The target is a multiubiquitin domain-containing protein from Actinomycetes, possibly just one domain of it.

Target sequence: MTATRTEPLAGSERQKEKDFVIVVNGVQHDLESAILHYEELVAIAFPVPPAPDTRYTVTYRKAKDPNHEGSLAPGQWVEVKKKGTIINVKTTNRS

Starting antibody Fv, numbered sequentially along each chain: VH: QVQLLQGGAGLLKPSETLSLTCAVYGGSLSDYDWSWIRQPPGKGLEWIGEIYPEGVPFYNPSLESRISISVDTSKNQVFLRVRFVTAADTAVYFCSGTREIYSDGSILNIWGQGTMVTVSS VL: DIVMTQSPLSLPVTPGEPASISCRSSQSLEDSNGKSDLVWYLQKPGQAPHLLIYLASRRFSGVPGRFSGSGSGTDFTLKISRVEVEDVGVYYCMQDDSLPDTFGQGTKLEIK

Backbone model:
């Protein structure tokens, strides 16, 4: 008897108020998406770019995918946990 | 290796502030994520919150308005404070440290011995 | 909050026999790689909990090979292939995927 799906809706999925809670450069951010691209993380850390040609180093730990820790290059993305994924974004200068 | 030694007050009256310590020996606070967990007598485990060395603490929403978790790196200690205690806060309180070894996904996990806290009625 | 439901809550066993403990989560714990942030602890009488299994199926260092974890998504199982007297205590599953971390109610394993 199916029953019941009693509700897949009664289950747990109905509470989406705090979907993803991560830390970027030591500051907590509440997000709706598990998938965060390099460019999004840079924008979170540096909403106003220091210079037009600034390069960034993006690292993460406590993530879900592709690994628990690593770095992102432009165009890459990371899947974060619902809580506790840590992102660090630093500026990198060429010399 | 790394050992945790808990301290703090064991007997409180209602409305007082519970203050507990977790002293870390043989390791650095910055190497672990630190959690507090409690267990009322004869009952199950409840996560109170945690703190990452480089970030803000995360608290159980059911307790968030009354708790704080902090670290003191000069003393190599982790702290828990619970304000406005009631009899419902009577429990054994544990601190725990977890370190994830990201190169292979393994972990280290250590627990303090527990501190019994009784809040009189 | 993710609700973690264990069954059975009481598990009398005869030494040498297998034992199995179920844990269900109210939401999937699975990531895109099929890994689940599900942890099993054993709390022996009078002690703090100690870690048995993490990531649903990885045995913590020093845990005997008779312990194994399996499952993904919402349904998880801890198995003891041959129960020994020293295995008595309360077994807890815990999820570390979403705020707050939550435990199952516990399964008390006893020798009958």

All structures and binding effects described here come from computation, not from measurement.

## Step 1: CDR-H2 and CDR-L3

The edits are heavy-chain Y52L with light-chain D97N and S98V. The starting design, our current lead, has no reliable pose, so the old residues' contacts are unknown. Computationally, the binder carrying these edits binds less favorably than the lead. Its pose is also uncertain, so contacts offer no explanation.

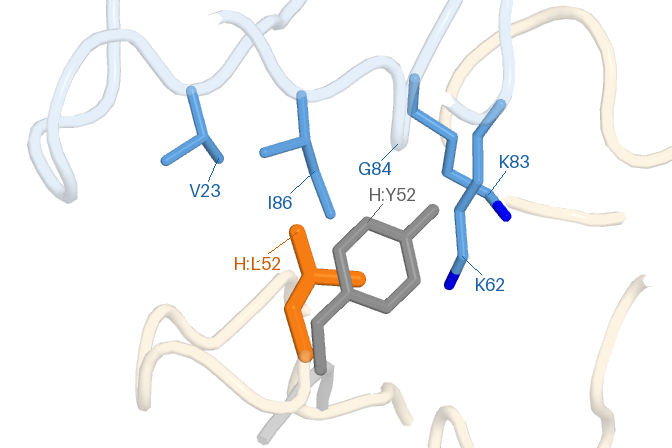
Heavy-chain Y52L with target K62, G84 and I86, showing the old side chain in gray, the new in orange and the target's residues in blue. In every panel, a dashed line is a polar contact in that particular model; the discussion ignores those that don't recur across predictions.

## Step 2: Arginine in CDR-H2

Heavy-chain Y52R and Y102I join light-chain D97S, replacing two aromatic rings and an acid. Binding-wise, this variant is predicted to be impaired. The pose stays unresolved, and no single edit can be blamed.

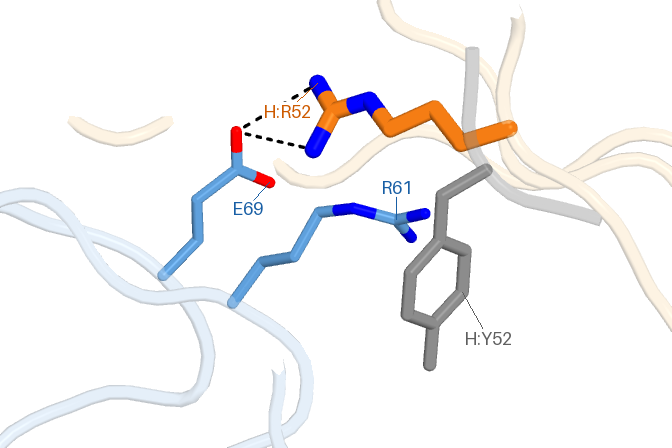
Heavy-chain Y52R with target R61 and E69, the old binder overlaid on the new pose.

## Step 3: Polar substitutions

Heavy-chain E100D shortens an acid, while light-chain S32N and N33R enlarge two polar residues. Upon these edits, the complex is expected to form about as readily. No clear binding mode emerges, and the lead stays.

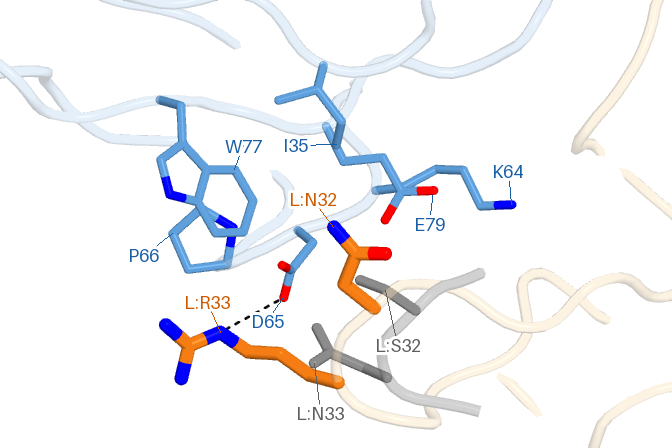
Light-chain S32N and N33R with target K64, D65, W77 and E79.

## Step 4: Tyrosine in CDR-L1

Light-chain L29I and D31Y alter two residues with no known partners. Once they are made, the modelled interaction is preserved at about the lead's level. Light-chain Y31 rests against target K64, while I29 makes no consistent contact. The new packing brings no evident gain, and neither edit is kept.

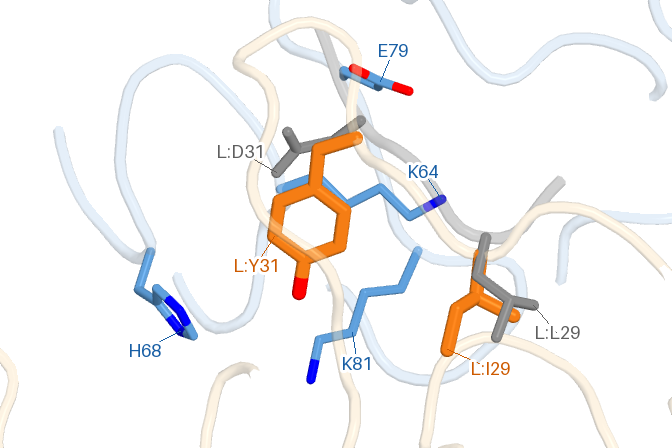
Light-chain D31Y and L29I with target K64, H68, E79 and K81.

## Step 5: Acids to hydrophobes

Heavy-chain E54L and light-chain D31I each exchange an acid for a branched hydrocarbon. My read of the prediction is a probable loss in affinity. Losing negative charge could matter, but there is no dependable pose to check this against.

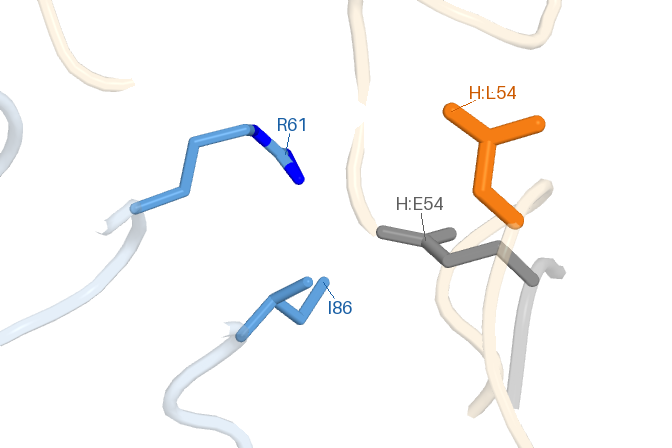
Heavy-chain E54L with target R61 and I86.

## Step 6: A charge reversal

Heavy-chain E50R reverses a charge, heavy-chain F58S removes a ring, and light-chain D37S removes an acid. For this variant, the predicted strength of binding shrinks. The placement remains too uncertain to show why.

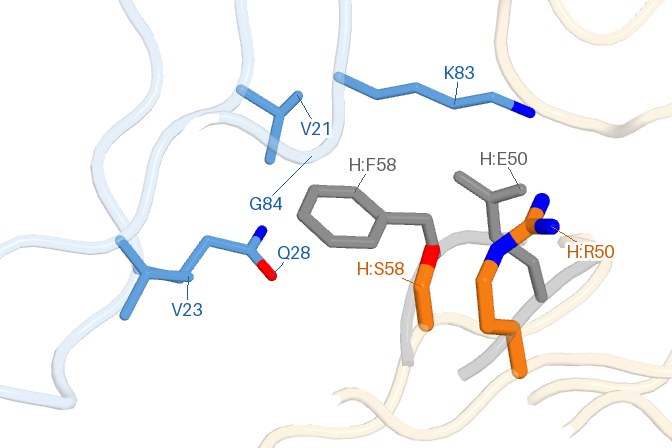
Heavy-chain F58S and E50R with target V21, V23, K83 and G84.

## Step 7: Similar chemistry, different shapes

Heavy-chain D33E and Y102W come with light-chain L99M, each keeping its general chemical class. Computationally, this binder compares unfavorably with the lead. Conservative edits can evidently carry a cost, though no trustworthy structure locates it.

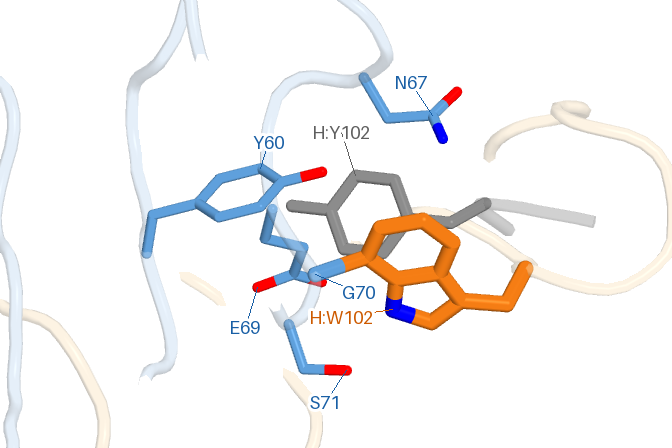
Heavy-chain Y102W with target Y60, N67 and E69, the old binder overlaid on the new pose.

## Step 8: A hydroxyl and two acids

Heavy-chain Y52F drops a hydroxyl, while light-chain D96S and D97Q neutralize neighboring acids. In the model, binding is impaired. With the pose unsettled, the hydroxyl's role cannot be separated from that of the charges.

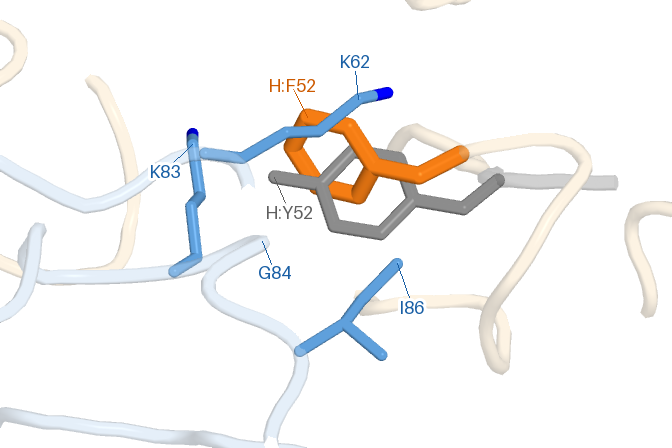
Heavy-chain Y52F with target K62, K83, G84 and I86.

## Step 9: A longer acid

Heavy-chain Y52F returns, now with light-chain D97E and L99I. Upon these edits, the complex is predicted to form less readily, again without a clear pose. Charge is unchanged, so lost charge cannot explain every setback involving light-chain D97.

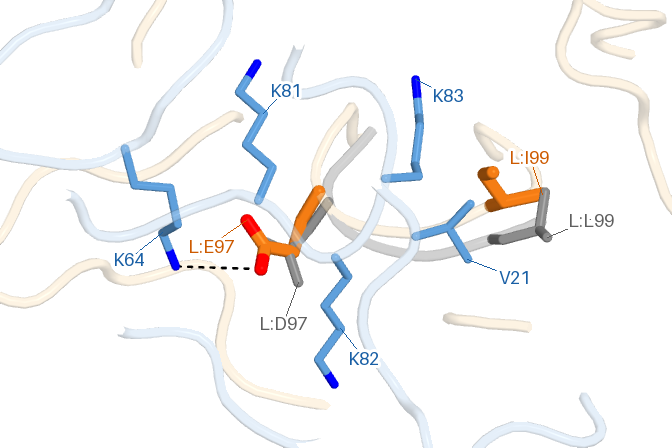
Light-chain D97E and L99I with target V21, K64, K81, K82 and K83.

## Step 10: Smaller light-chain residues

Light-chain E30A and S98G trim two side chains whose contacts are unknown. Once they are made, the computed interaction is strengthened, and this design becomes the current lead.

A defined pose now appears. The backbone of light-chain A30 hydrogen-bonds to target K64, and G98 grazes target K82 and K83. Smaller residues may let both loops settle against these lysines, though the edits' shares are unknown.

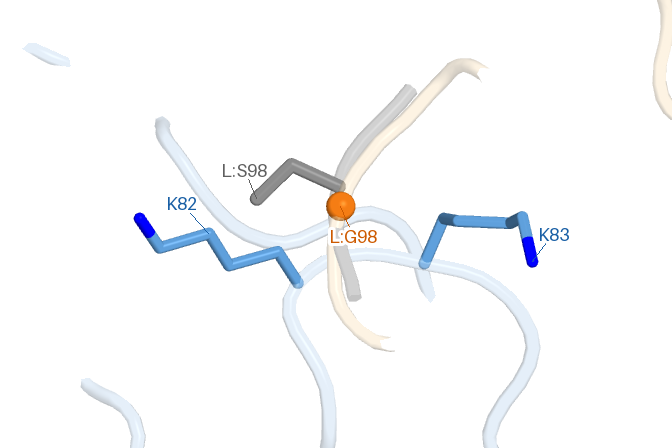
Light-chain S98G with target K82 and K83.

## Step 11: Two heavy-chain tyrosines

The heavy-chain edits are Y52E and Y102H. In the lead, Y52 lies against target K62, G84 and I86, and Y102 against target N67 and E69. My read of the calculation is that affinity probably falls. The pose becomes uncertain, plausibly because glutamate cannot replace the broad packing surface of Y52, although Y102H may contribute.

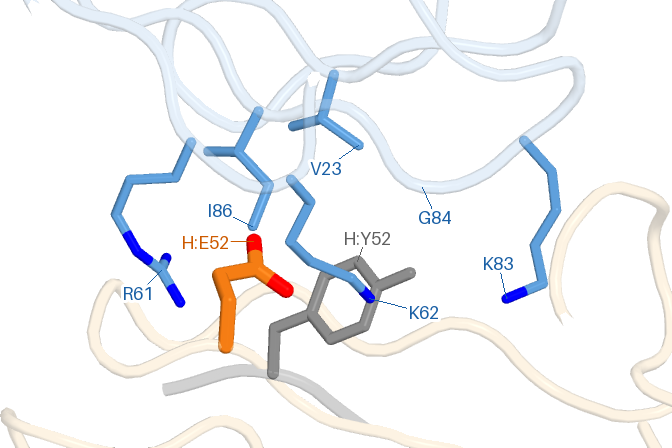
Heavy-chain Y52E with target V23, K62, G84 and I86.

## Step 12: Alanines in CDR-H3

Heavy-chain R99A and E100A remove two charges. R99 sits near the similarly charged target R61, while E100 touches and hydrogen-bonds to target H68. For this variant, modelled binding strength shrinks. The defined pose is lost, suggesting that any relief from repulsion is outweighed by losing the H68 contact or disturbing the loop.

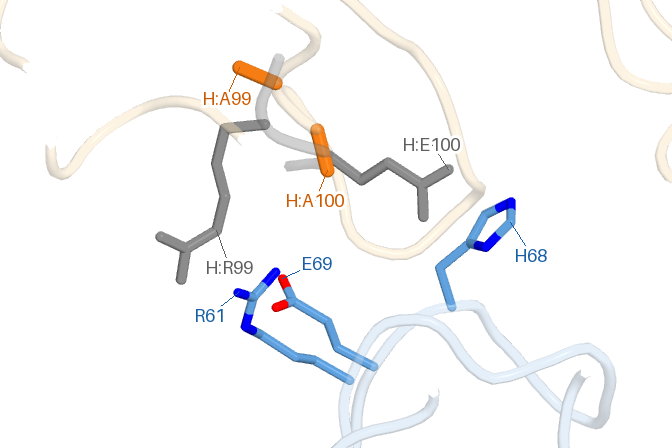
Heavy-chain E100A and R99A with target R61, H68 and E69.

## Step 13: CDR-H3 and CDR-L1

Heavy-chain D104G and L108M alter residues with no stable target contact, and light-chain N33S alters one that hydrogen-bonds to target D65. Computationally, this binder compares favorably with the current lead and replaces it.

Light-chain S33 keeps the bond to D65, while light-chain S32 loses its own. Light-chain K35 gains a salt bridge with D65 and a hydrogen bond to the backbone of target P66. The smaller serine may make room for this arrangement, but the heavy-chain edits, still out of contact, could help indirectly.

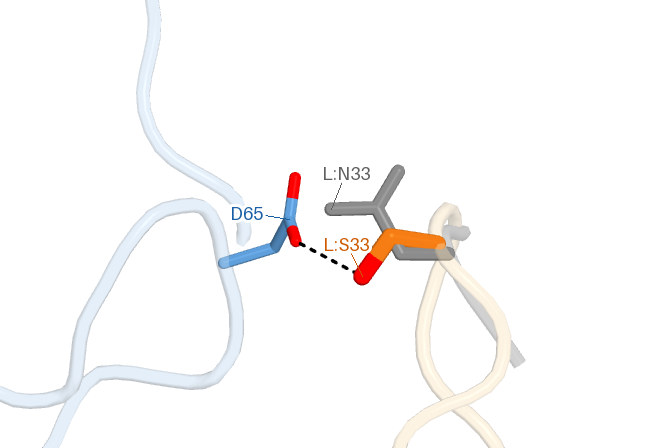
Light-chain N33S with target D65.

## Step 14: CDR-L1 and CDR-L3

The light-chain edits are S32T, L99H and P100L. S32 hydrogen-bonds to target E79 through backbone and side chain, L99 leans on target K83, and P100 has no regular partner. Binding-wise, the variant is predicted to improve, and it becomes the lead.

T32 retains the E79 bonds and adds packing on target W77, presumably through its extra methyl. H99 hydrogen-bonds to the side chain and backbone of target D19, which leucine's side chain cannot do, and packs against D19 and K82. L100 only brushes K83.

Elsewhere, light-chain D37 gains a salt bridge with target K81, and light-chain D31 no longer sits close to the similarly charged E79. These changes apparently outweigh the hydrogen bonds lost from light-chain Q27 to K82 and from the L29 backbone to K64.

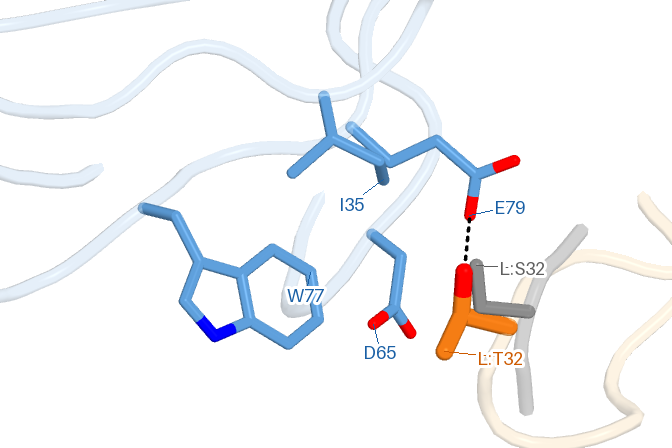
Light-chain S32T with target I35, D65, W77 and E79.

## Step 15: The second CDRs

Heavy-chain P57T and light-chain F60Y change residues that do not steadily touch the target. Upon these edits, the complex is expected to form more readily, so both are carried forward. Neither new residue engages the target, and heavy-chain F58 loses its packing on target V23, so the contacts do not explain the gain.

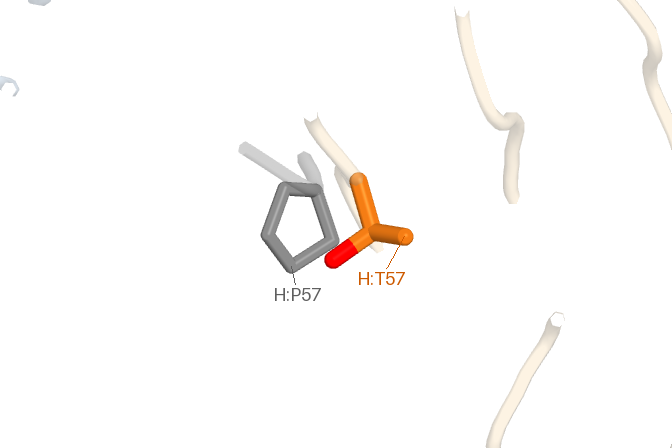
Heavy-chain P57T, with no target residue near enough to draw.

## Step 16: The third CDRs

Heavy-chain Y102G removes a ring that now just skims target E69. Light-chain H99Y replaces the histidine that engages target D19 and K82. Once both are made, the predicted interaction is roughly preserved, and the lead stays.

Heavy-chain G102 still skims E69. Light-chain Y99 gives up D19, packs against target V21 and K83, and hydrogen-bonds to K83 through its backbone. Light-chain A30 loses its bond to K64. The new contacts may roughly offset those lost.

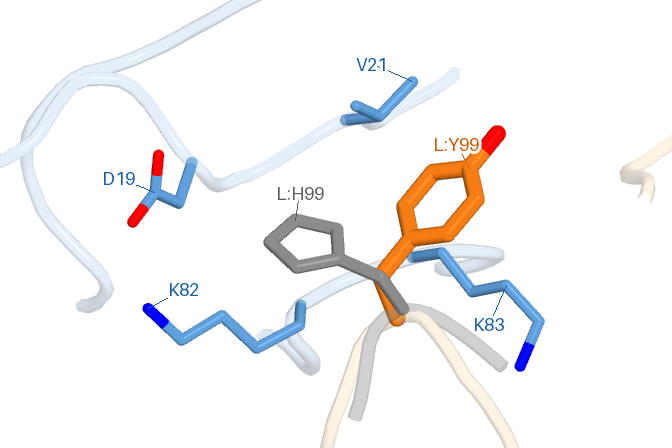
Light-chain H99Y with target D19, V21, K82 and K83.

## What the predictions favor

The best design is the lead from step 15, predicted to bind far better than the start and with a confident interface. It carries heavy-chain P57T, D104G and L108M, and light-chain E30A, S32T, N33S, F60Y, S98G, L99H and P100L.

Final sequence: VH: QVQLLQGGAGLLKPSETLSLTCAVYGGSLSDYDWSWIRQPPGKGLEWIGEIYPEGVTFYNPSLESRISISVDTSKNQVFLRVRFVTAADTAVYFCSGTREIYSGGSIMNIWGQGTMVTVSS VL: DIVMTQSPLSLPVTPGEPASISCRSSQSLADTSGKSDLVWYLQKPGQAPHLLIYLASRRYSGVPGRFSGSGSGTDFTLKISRVEVEDVGVYYCMQDDGHLDTFGQGTKLEIK

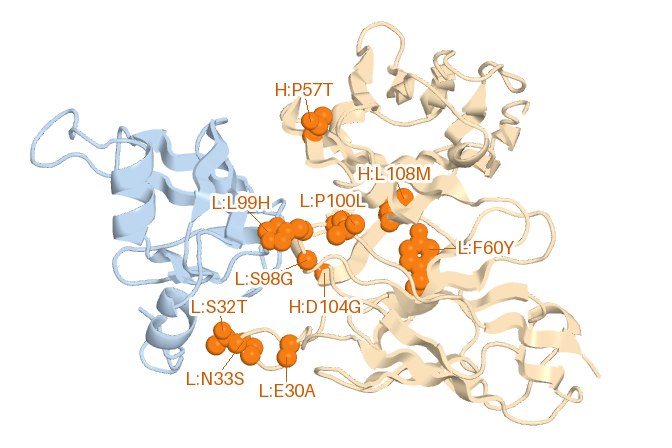
The whole final complex, with the target pale blue, the binder pale orange and side chains that differ from the start as orange spheres.

Above all, the predictions favor acids facing the target's basic residues. Heavy-chain D33 forms salt bridges with R61 and K62, and heavy-chain E54 with R61. Light-chain D97 pairs with K64, light-chain D37 and D96 with K81, and heavy-chain E50 and light-chain D101 with K83.

Aromatic and hydrophobic residues supply the packing. Heavy-chain Y52 covers target K62, G84 and I86, heavy-chain W47 and F58 meet K83, and heavy-chain V56 meets V23. Target H68 takes hydrogen bonds from heavy-chain E100 and light-chain D37, with light-chain L55 alongside.

The target's acids suit hydrogen-bond donors on the light chain: T32 for E79, S33 and K35 for D65, and H99 for D19, although tyrosine at 99 may be a workable alternative. Small residues are favored at light-chain 30 and 98.

The predictions argue against stripping out the paired acids, reducing heavy-chain R99 and E100 together to alanine, or replacing heavy-chain Y52 or light-chain D97. Every variant altering either of those last two fares worse, but always with other edits present, so their individual importance remains an inference.